Mutating a minibinder against a bacterial acylphosphatase

The target is a bacterial acylphosphatase: MKVCYVAYVSGIVQGVGFRYYTQQQAAALGVTGYAYNMDDGRVEVYACGEQQQVEKLLAWLKVGPKSARVERVLVEPRAVKDVEGFRIRY

The starting design is an 89-residue minibinder: DKAIERAMEAVLQSFRNFAKNLLKKYREDNPEESLEVYLGIKKEDVLDKLARLRRLGKRSKSAEEKYERIVKKVEEIYLKALEEVRRSQ

A model of the two together, with the target as the first chain:
């Protein structure tokens, strides 16, 4: 079942490679979307794909890479749509 | 908007200098990431700065072309530095 979510990741998550590692995780899971550094210090992660794979990515976001300190992940569902690739957005 | 263009050129030059001194900067920062990942993260930071400057300026065809040219230069500097990192591994 295909799903789309947006996740808002709080903590020490900008300038520490969070988007890079998210892109690597998403690619390995076949999840598409983007990772974007918000002006308020959070990272916005848009994730589309098979439900189980998207849920794996969302679970990973709660931990993040060793270089980051994830404090909170707020997840909101989004309408299903076809998205190509997973990119870092600027 | 001349100030914004000068700021973008300064960001580009700063990244060029960073890439020239990559190993020194890597040792000074002493990050947990590998050299290759460290370089990639710094490129992301540069592109964020350029995108922010782009948003502060006027959105004309000429301004967009200059922004894209500078971004392309950042990518070229990055790829050259990445090739050197991979060759030394």
């Amino acid at each position: 079942m295909k799903v789309c979510y947006v996740a808002y990741v709080s903590g020490i998550v900008q300038g520490v490679g969070f988007r890079y590692y998210t892109q690597q995780q998403a690619a390995a899971l076949g999840v598409t979307g983007y990772a974007y550094n918000m002006d308020d210090g959070r990272v916005e992660v848009y994730a589309c794909g098979e439900q189980q794979q998207v849920e794996k990515l969302l679970a990973w976001l709660k931990v993040g890479p060793k270089s980051a300190r994830v404090e909170r992940v707020l997840v909101e569902p989004r309408a299903v749509k076809d998205v190509e690739g997973f990119r870092i957005r600027y | 908007d001349k100030a914004i263009e000068r700021a973008m050129e300064a960001v580009l030059q700063s990244f060029r200098n960073f890439a020239k001194n990559l190993l020194k900067k890597y040792r000074e920062d002493n990050p947990e990431e590998s050299l290759e990942v460290y370089l990639g993260i710094k490129k992301e930071d540069v592109l964020d700065k350029l995108a922010r400057l782009r948003r502060l300026g006027k959105r004309s065809k000429s301004a967009e072309e200059k922004y894209e040219r500078i971004v392309k230069k950042v990518e070229e500097i990055y790829l050259k530095a990445l090739e050197e990192v991979r060759r030394s591994q």

The site on the target comprises a loop carrying G15, V16 and G17, the helical residues R19, Y20 and Y21, the strand residues Y36 and N37, and I88 and Y90 at the end of the chain. All structures and outcomes described here are computed predictions, plausible but unverified by measurement.

The binder meets this site mainly with its second helix. Its V37 rests on target Y20, its I41 on target G17, its E44 on target I88, and its L47 and A51 on target Y90. Its D48 forms a salt bridge with target R19 and a hydrogen bond with target N37. In the preceding loop, binder E32 and E33 lie against target K66 and Y21, respectively. Every mutation is in the binder, and each mutant is built on and compared with the working design, the best so far.

The E44V/L47F/D48V mutant's affinity is estimated to be far lower than that of the starting design. It cannot be placed reliably on the target, so its new contacts are unknown. Valine cannot reproduce the bonds from D48 to target R19 and N37, but with three interface positions changed together, no single mutation can be blamed.

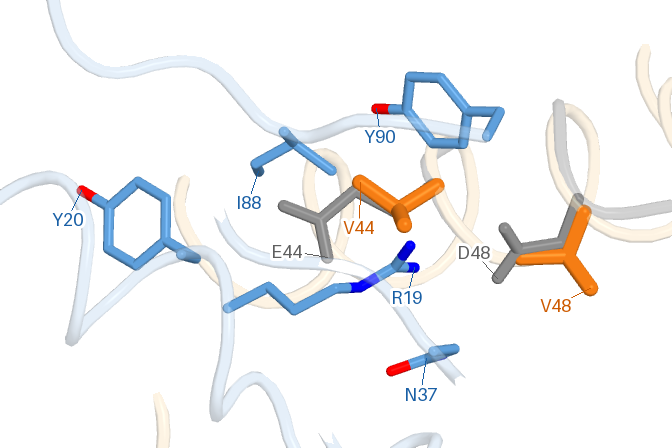
E44V/D48V laid onto the earlier design's pose near target R19, N37 and I88, with old side chains in gray, new ones in orange and target residues in blue. In every panel, a dashed line is a polar contact in that particular model; only those that persist from model to model count as bonds in the text.

The binder with E33I/E44Q/D48A is predicted to underperform the working design by a wide margin. Acidic side chains that met target Y21, I88, R19 and N37 become neutral, and no clear binding mode emerges. Losing negative charge near target R19 is a plausible cause.

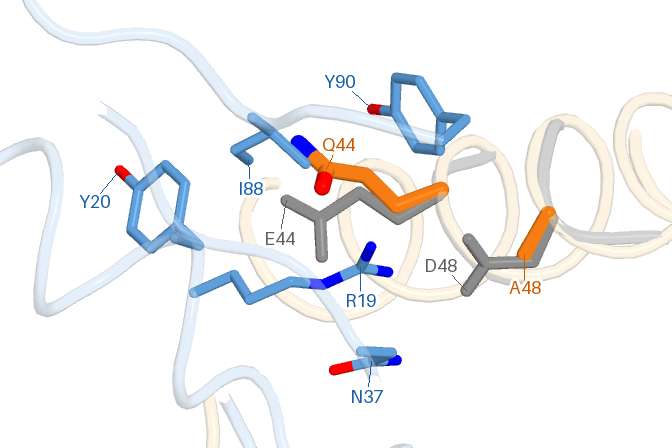
E44Q/D48A laid onto the earlier design's pose near target R19, N37 and I88.

E33L, compared with the working design, produces about equivalent predicted binding. Leucine leans on target Y21 from the binder's loop just as glutamate does, so this contact does not seem to need a charge. The mutation is not kept.

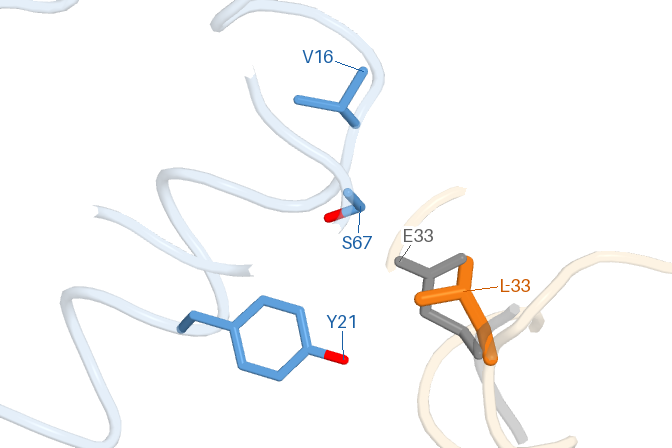
E33L beside target V16, Y21 and S67.

Once E44W/R52H is in the sequence, affinity is expected to be far lower. Beforehand, binder E44 lies against target I88 and binder R52 only grazes target D39; afterward, the model finds no dependable arrangement. Tryptophan may be too bulky for position 44, though its effect cannot be separated from that of histidine.

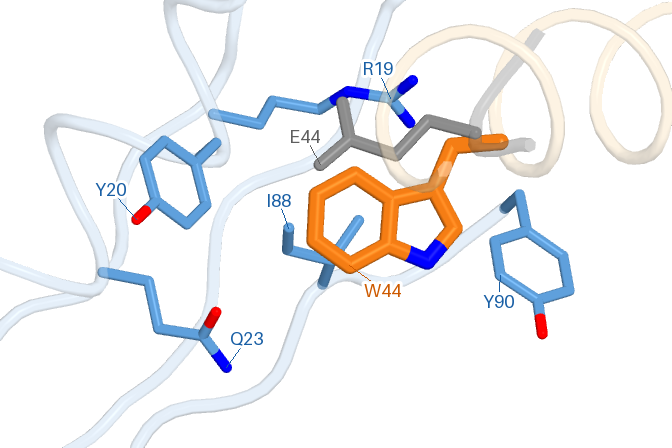
E44W among target R19, Y20, I88 and Y90.

The D45E/L47E mutant's modelled grip on the target is much looser than before, and its placement is uncertain. Binder D45 only brushes target G15, and its replacement keeps the charge. L47E is the more drastic change, putting a carboxylate where a hydrophobic side chain covered target Y90, which makes it the likelier cause.

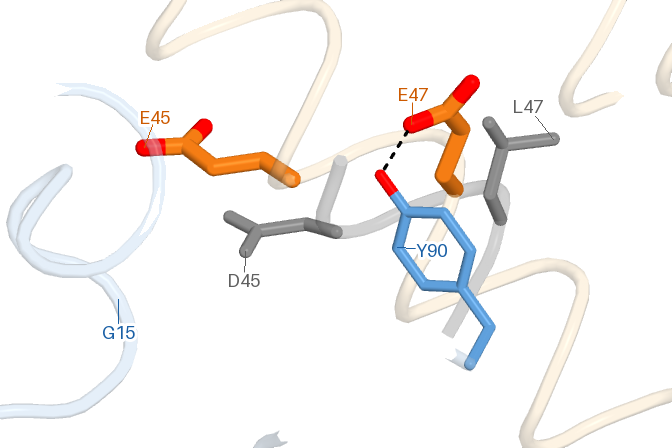
D45E/L47E beside target G15 and Y90.

The D48L mutant's affinity is estimated to be far below that of the working design, and no trustworthy pose remains. This mutant isolates position 48. Leucine resembles aspartate in shape but can neither pair with the charge of target R19 nor hydrogen-bond to target N37, which suggests that these polar bonds anchor the helix.

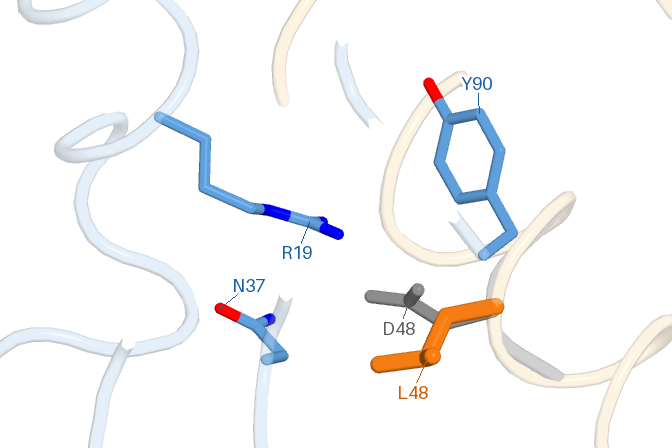
D48L laid onto the earlier design's pose near target R19, N37 and Y90.

The binder with V37T/E44D is predicted to roughly match the working design. Threonine, shaped much like valine, stays against target Y20. The shorter acid at 44 trades contact with target I88 for packing and a hydrogen bond with target Y90. These conservative changes appear tolerated together, but are not carried forward.

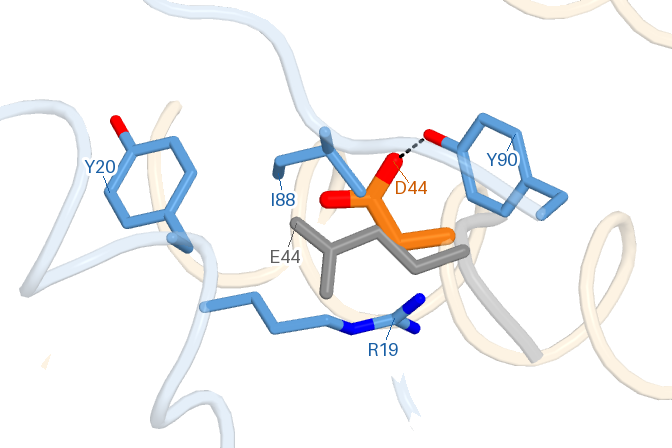
E44D among target R19, Y20, I88 and Y90.

D45A produces computed binding about equivalent to that of the working design. The faint contact with target G15 disappears, while binder E44 settles against target Y20 and hydrogen-bonds to its backbone. The acid at 45 seems dispensable, which supports suspecting L47E in the earlier pair. The working design remains the starting sequence.

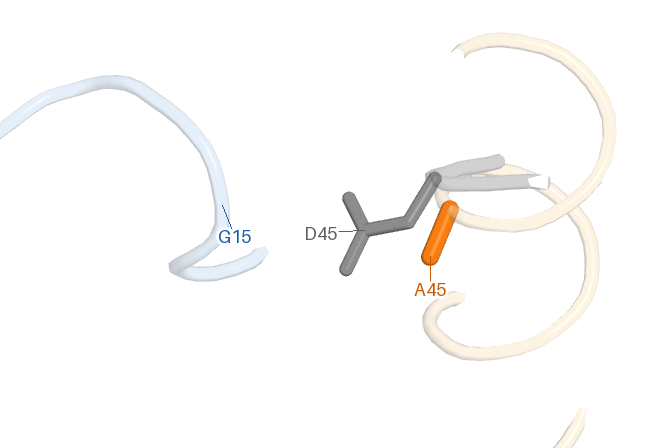
D45A beside target G15.

With D48F in the sequence, affinity is expected to be far lower. The binder has no well-defined position on the target. A large aromatic ring apparently substitutes no better than leucine for the bonds from aspartate to target R19 and N37.

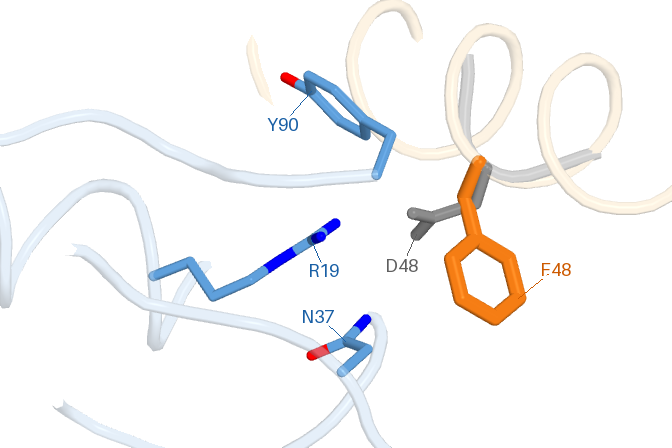
D48F laid onto the earlier design's pose near target R19, N37 and Y90.

The G40Q mutant's predicted grip on the target is tighter than before. Glycine at this position in the second helix makes no lasting contact, whereas glutamine reaches target Y20. The gain may come from covering more of that tyrosine, and perhaps from replacing a residue that tends to destabilize helices. G40Q enters the working design.

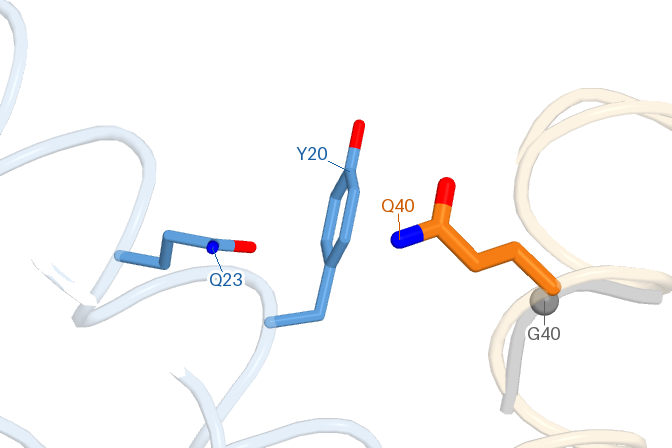
G40Q beside target Y20 and Q23.

The R16I/V37I mutant's affinity is estimated to be higher than that of the working design. Isoleucine at 37, one carbon larger than valine, touches target Y21 as well as Y20. Binder I41 gains contact with target V16, and binder E44 forms a salt bridge with target R19. In exchange, binder E33 loses its packing and hydrogen bond with target Y21, and binder R55 its salt bridge with target D39. Binder position 16, in the first helix, has no stable contact in either form, so V37I is the more direct explanation, although it is not isolated. Both mutations are kept.

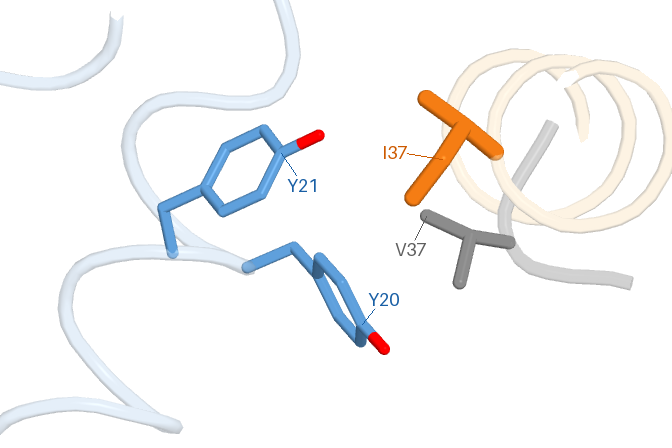
V37I beside target Y20 and Y21.

The binder with K20E/P31G/G57A is predicted to outbind the working design. These positions lie in its first helix, loop and second helix, respectively, and none engages the target consistently before or after. The contacts therefore do not explain the gain, though an effect on the binder's own fold is possible. All three mutations are carried forward.

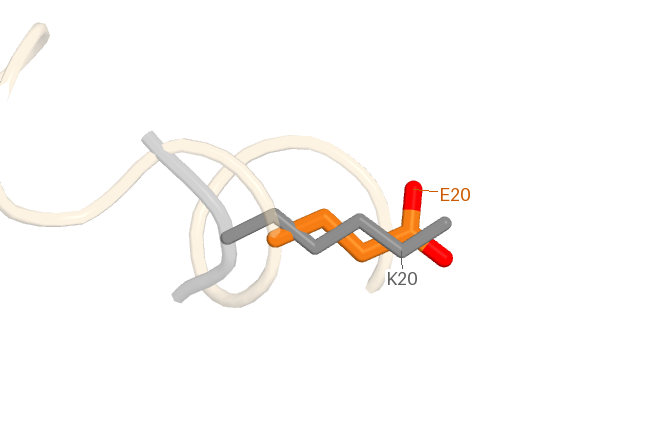
K20E in the binder, with no target residue close enough to be drawn.

I41Q/L47F, compared with the working design, produces far looser predicted binding. Isoleucine at 41 sits against target V16 and G17, which glutamine only skims. Phenylalanine at 47 still meets target Y90, but binder I37 loses contact with target Y20. A polar side chain may suit the target loop poorly, or the larger ring may shift the helix; the pair cannot distinguish these explanations.

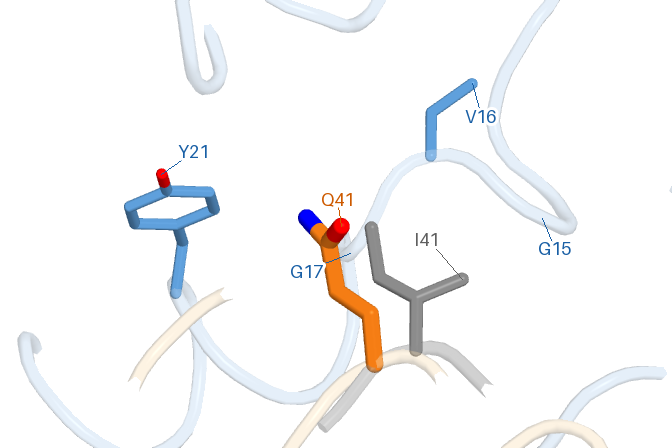
I41Q beside target G15, V16, G17 and Y21.

Once I37T/Q40F/A81L is in the sequence, affinity is expected to be much lower. Threonine at 37 touches and hydrogen-bonds to target Y20 but gives up target Y21, and binder I41 loses target V16. Phenylalanine at 40 reaches target Y20 and I88, while position 81, in the third helix, stays out of the interface. Binder R52 gains a hydrogen bond to target Q14, and binder R55 a salt bridge with target D39, so new contacts alone do not ensure improvement. Threonine was tolerated in place of valine earlier; here it may forfeit the extra reach of isoleucine, or the other mutations may be responsible.

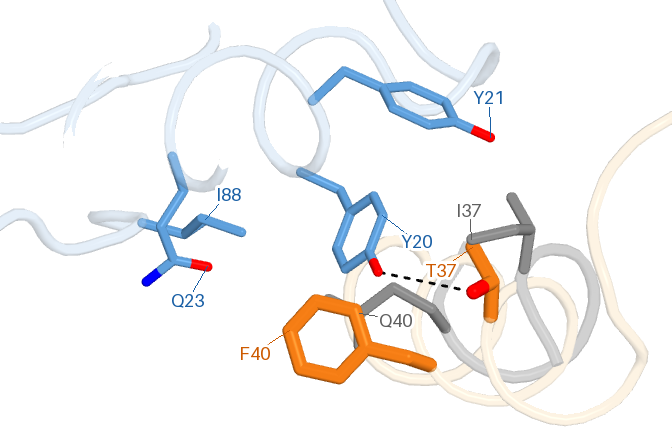
I37T/Q40F among target Y20, Y21, Q23 and I88.

The I37A/Q40V mutant's modelled grip is far looser than before. Alanine leaves target Y20 and scarcely reaches target Y21, although valine at 40 stays on target Y20. Binder I41 loses target G17 and binder E44 loses target I88, and a new hydrogen bond from binder E36 to target Y20 evidently does not compensate. This fits a need for bulk at 37, though Q40V may contribute.

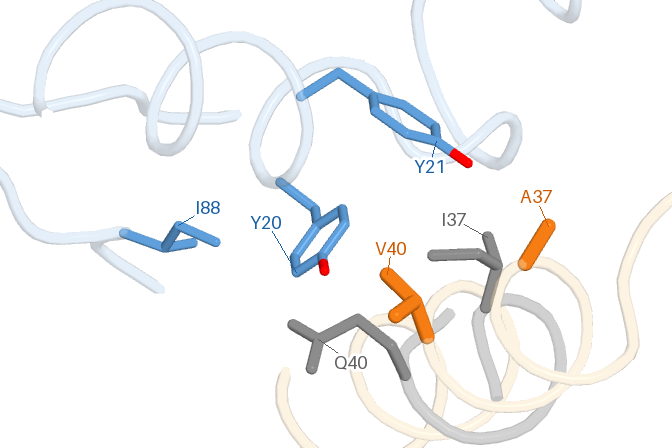
I37A/Q40V beside target Y20, Y21 and I88.

The E44L/D48Y/R55H mutant's affinity is estimated to be far lower than that of the working design, and its bound arrangement is unresolved. The mutations remove the acids that pair with target R19, including the partner of target N37, and the arginine that now hydrogen-bonds to the backbone of target Y90. Judging from the single mutants at 48, losing that aspartate could be enough.

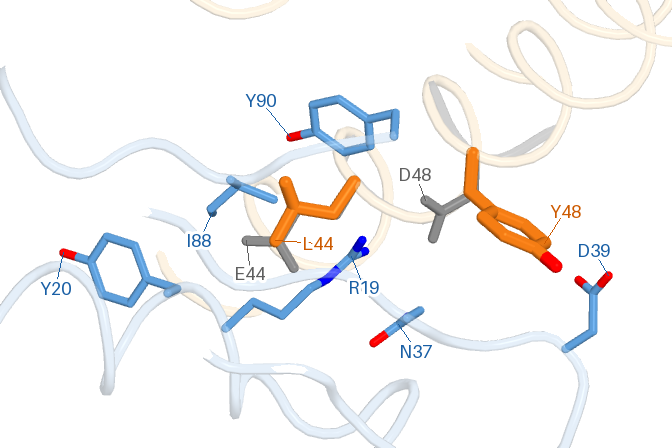
E44L/D48Y laid onto the earlier design's pose near target R19, N37, I88 and Y90.

The binder with R55E is predicted to underperform the working design. Arginine donates a hydrogen bond to the backbone of target Y90, whereas glutamate finds no lasting partner. Being shorter and negatively charged, glutamate is presumably ill suited to the backbone oxygens at the end of the target chain. R55 stays.

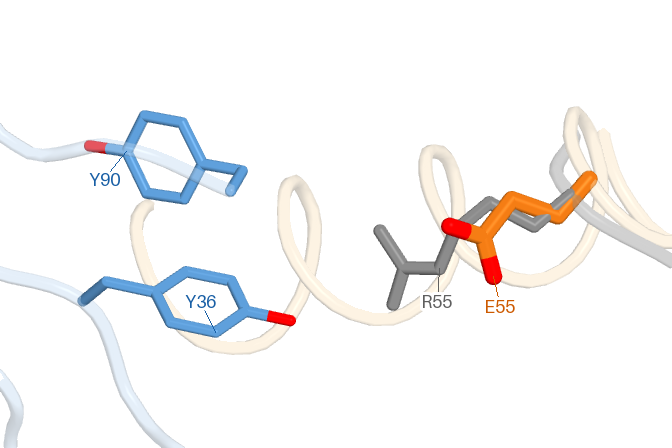
R55E beside target Y36 and Y90.

L47V/D48M, compared with the working design, produces far looser computed binding, with no reliable pose. Valine shortens the side chain that covered target Y90, and methionine lacks the carboxylate that held target R19 and N37. The result agrees with the other replacements of D48, although L47V may add to the loss.

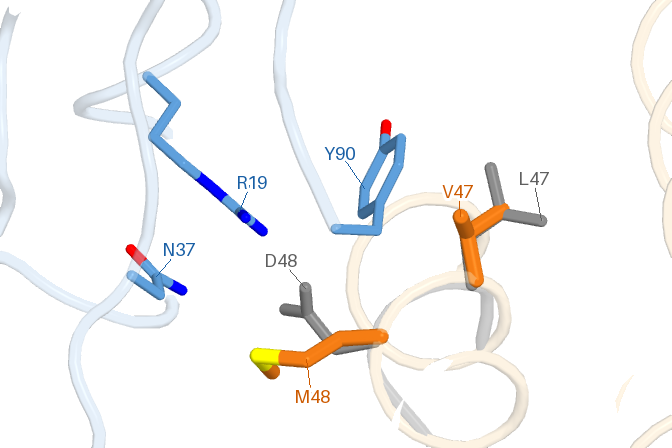
L47V/D48M laid onto the earlier design's pose near target R19, N37 and Y90.

The best design overall carries R16I/K20E/P31G/V37I/G40Q/G57A. It is predicted to bind far better than the starting design, and its interface is modelled with confidence.

Its sequence is: DKAIERAMEAVLQSFINFAENLLKKYREDNGEESLEIYLQIKKEDVLDKLARLRRLAKRSKSAEEKYERIVKKVEEIYLKALEEVRRSQ

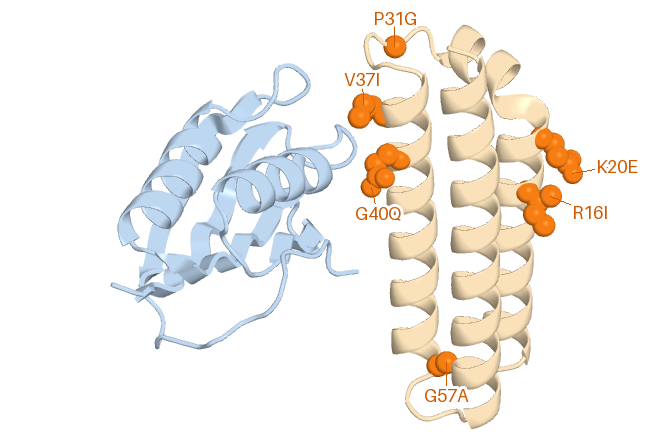
The whole final complex, with the target in pale blue, the binder in pale orange and side chains that differ from the start as orange spheres.

Against this target, the predictions favor a helix that offers acids to target R19 and largely hydrophobic side chains to the surrounding tyrosines and loop. The clearest preference is for aspartate at binder position 48, bonded to target R19 and N37. Position 44 appears to suit an acid too: glutamate reaches target R19, I88 and Y90, and aspartate is tolerated in the one mutant that carries it. At 40, glutamine against target Y20 is favored over glycine, and at 55, arginine bonded to the backbone of target Y90 is favored over glutamate.

On the less direct evidence of combined mutations, the predictions favor isoleucine at 37 across target Y20 and Y21, isoleucine at 41 on target V16 and G17, and leucine at 47 on target Y90, alongside the unvaried binder A51. They argue against nonpolar or aromatic replacements for binder D48 and against reversing the charge at 55. More tentatively, they disfavor removing the acid at 44, shrinking the isoleucine at 37, and placing polar side chains at 41 or 47.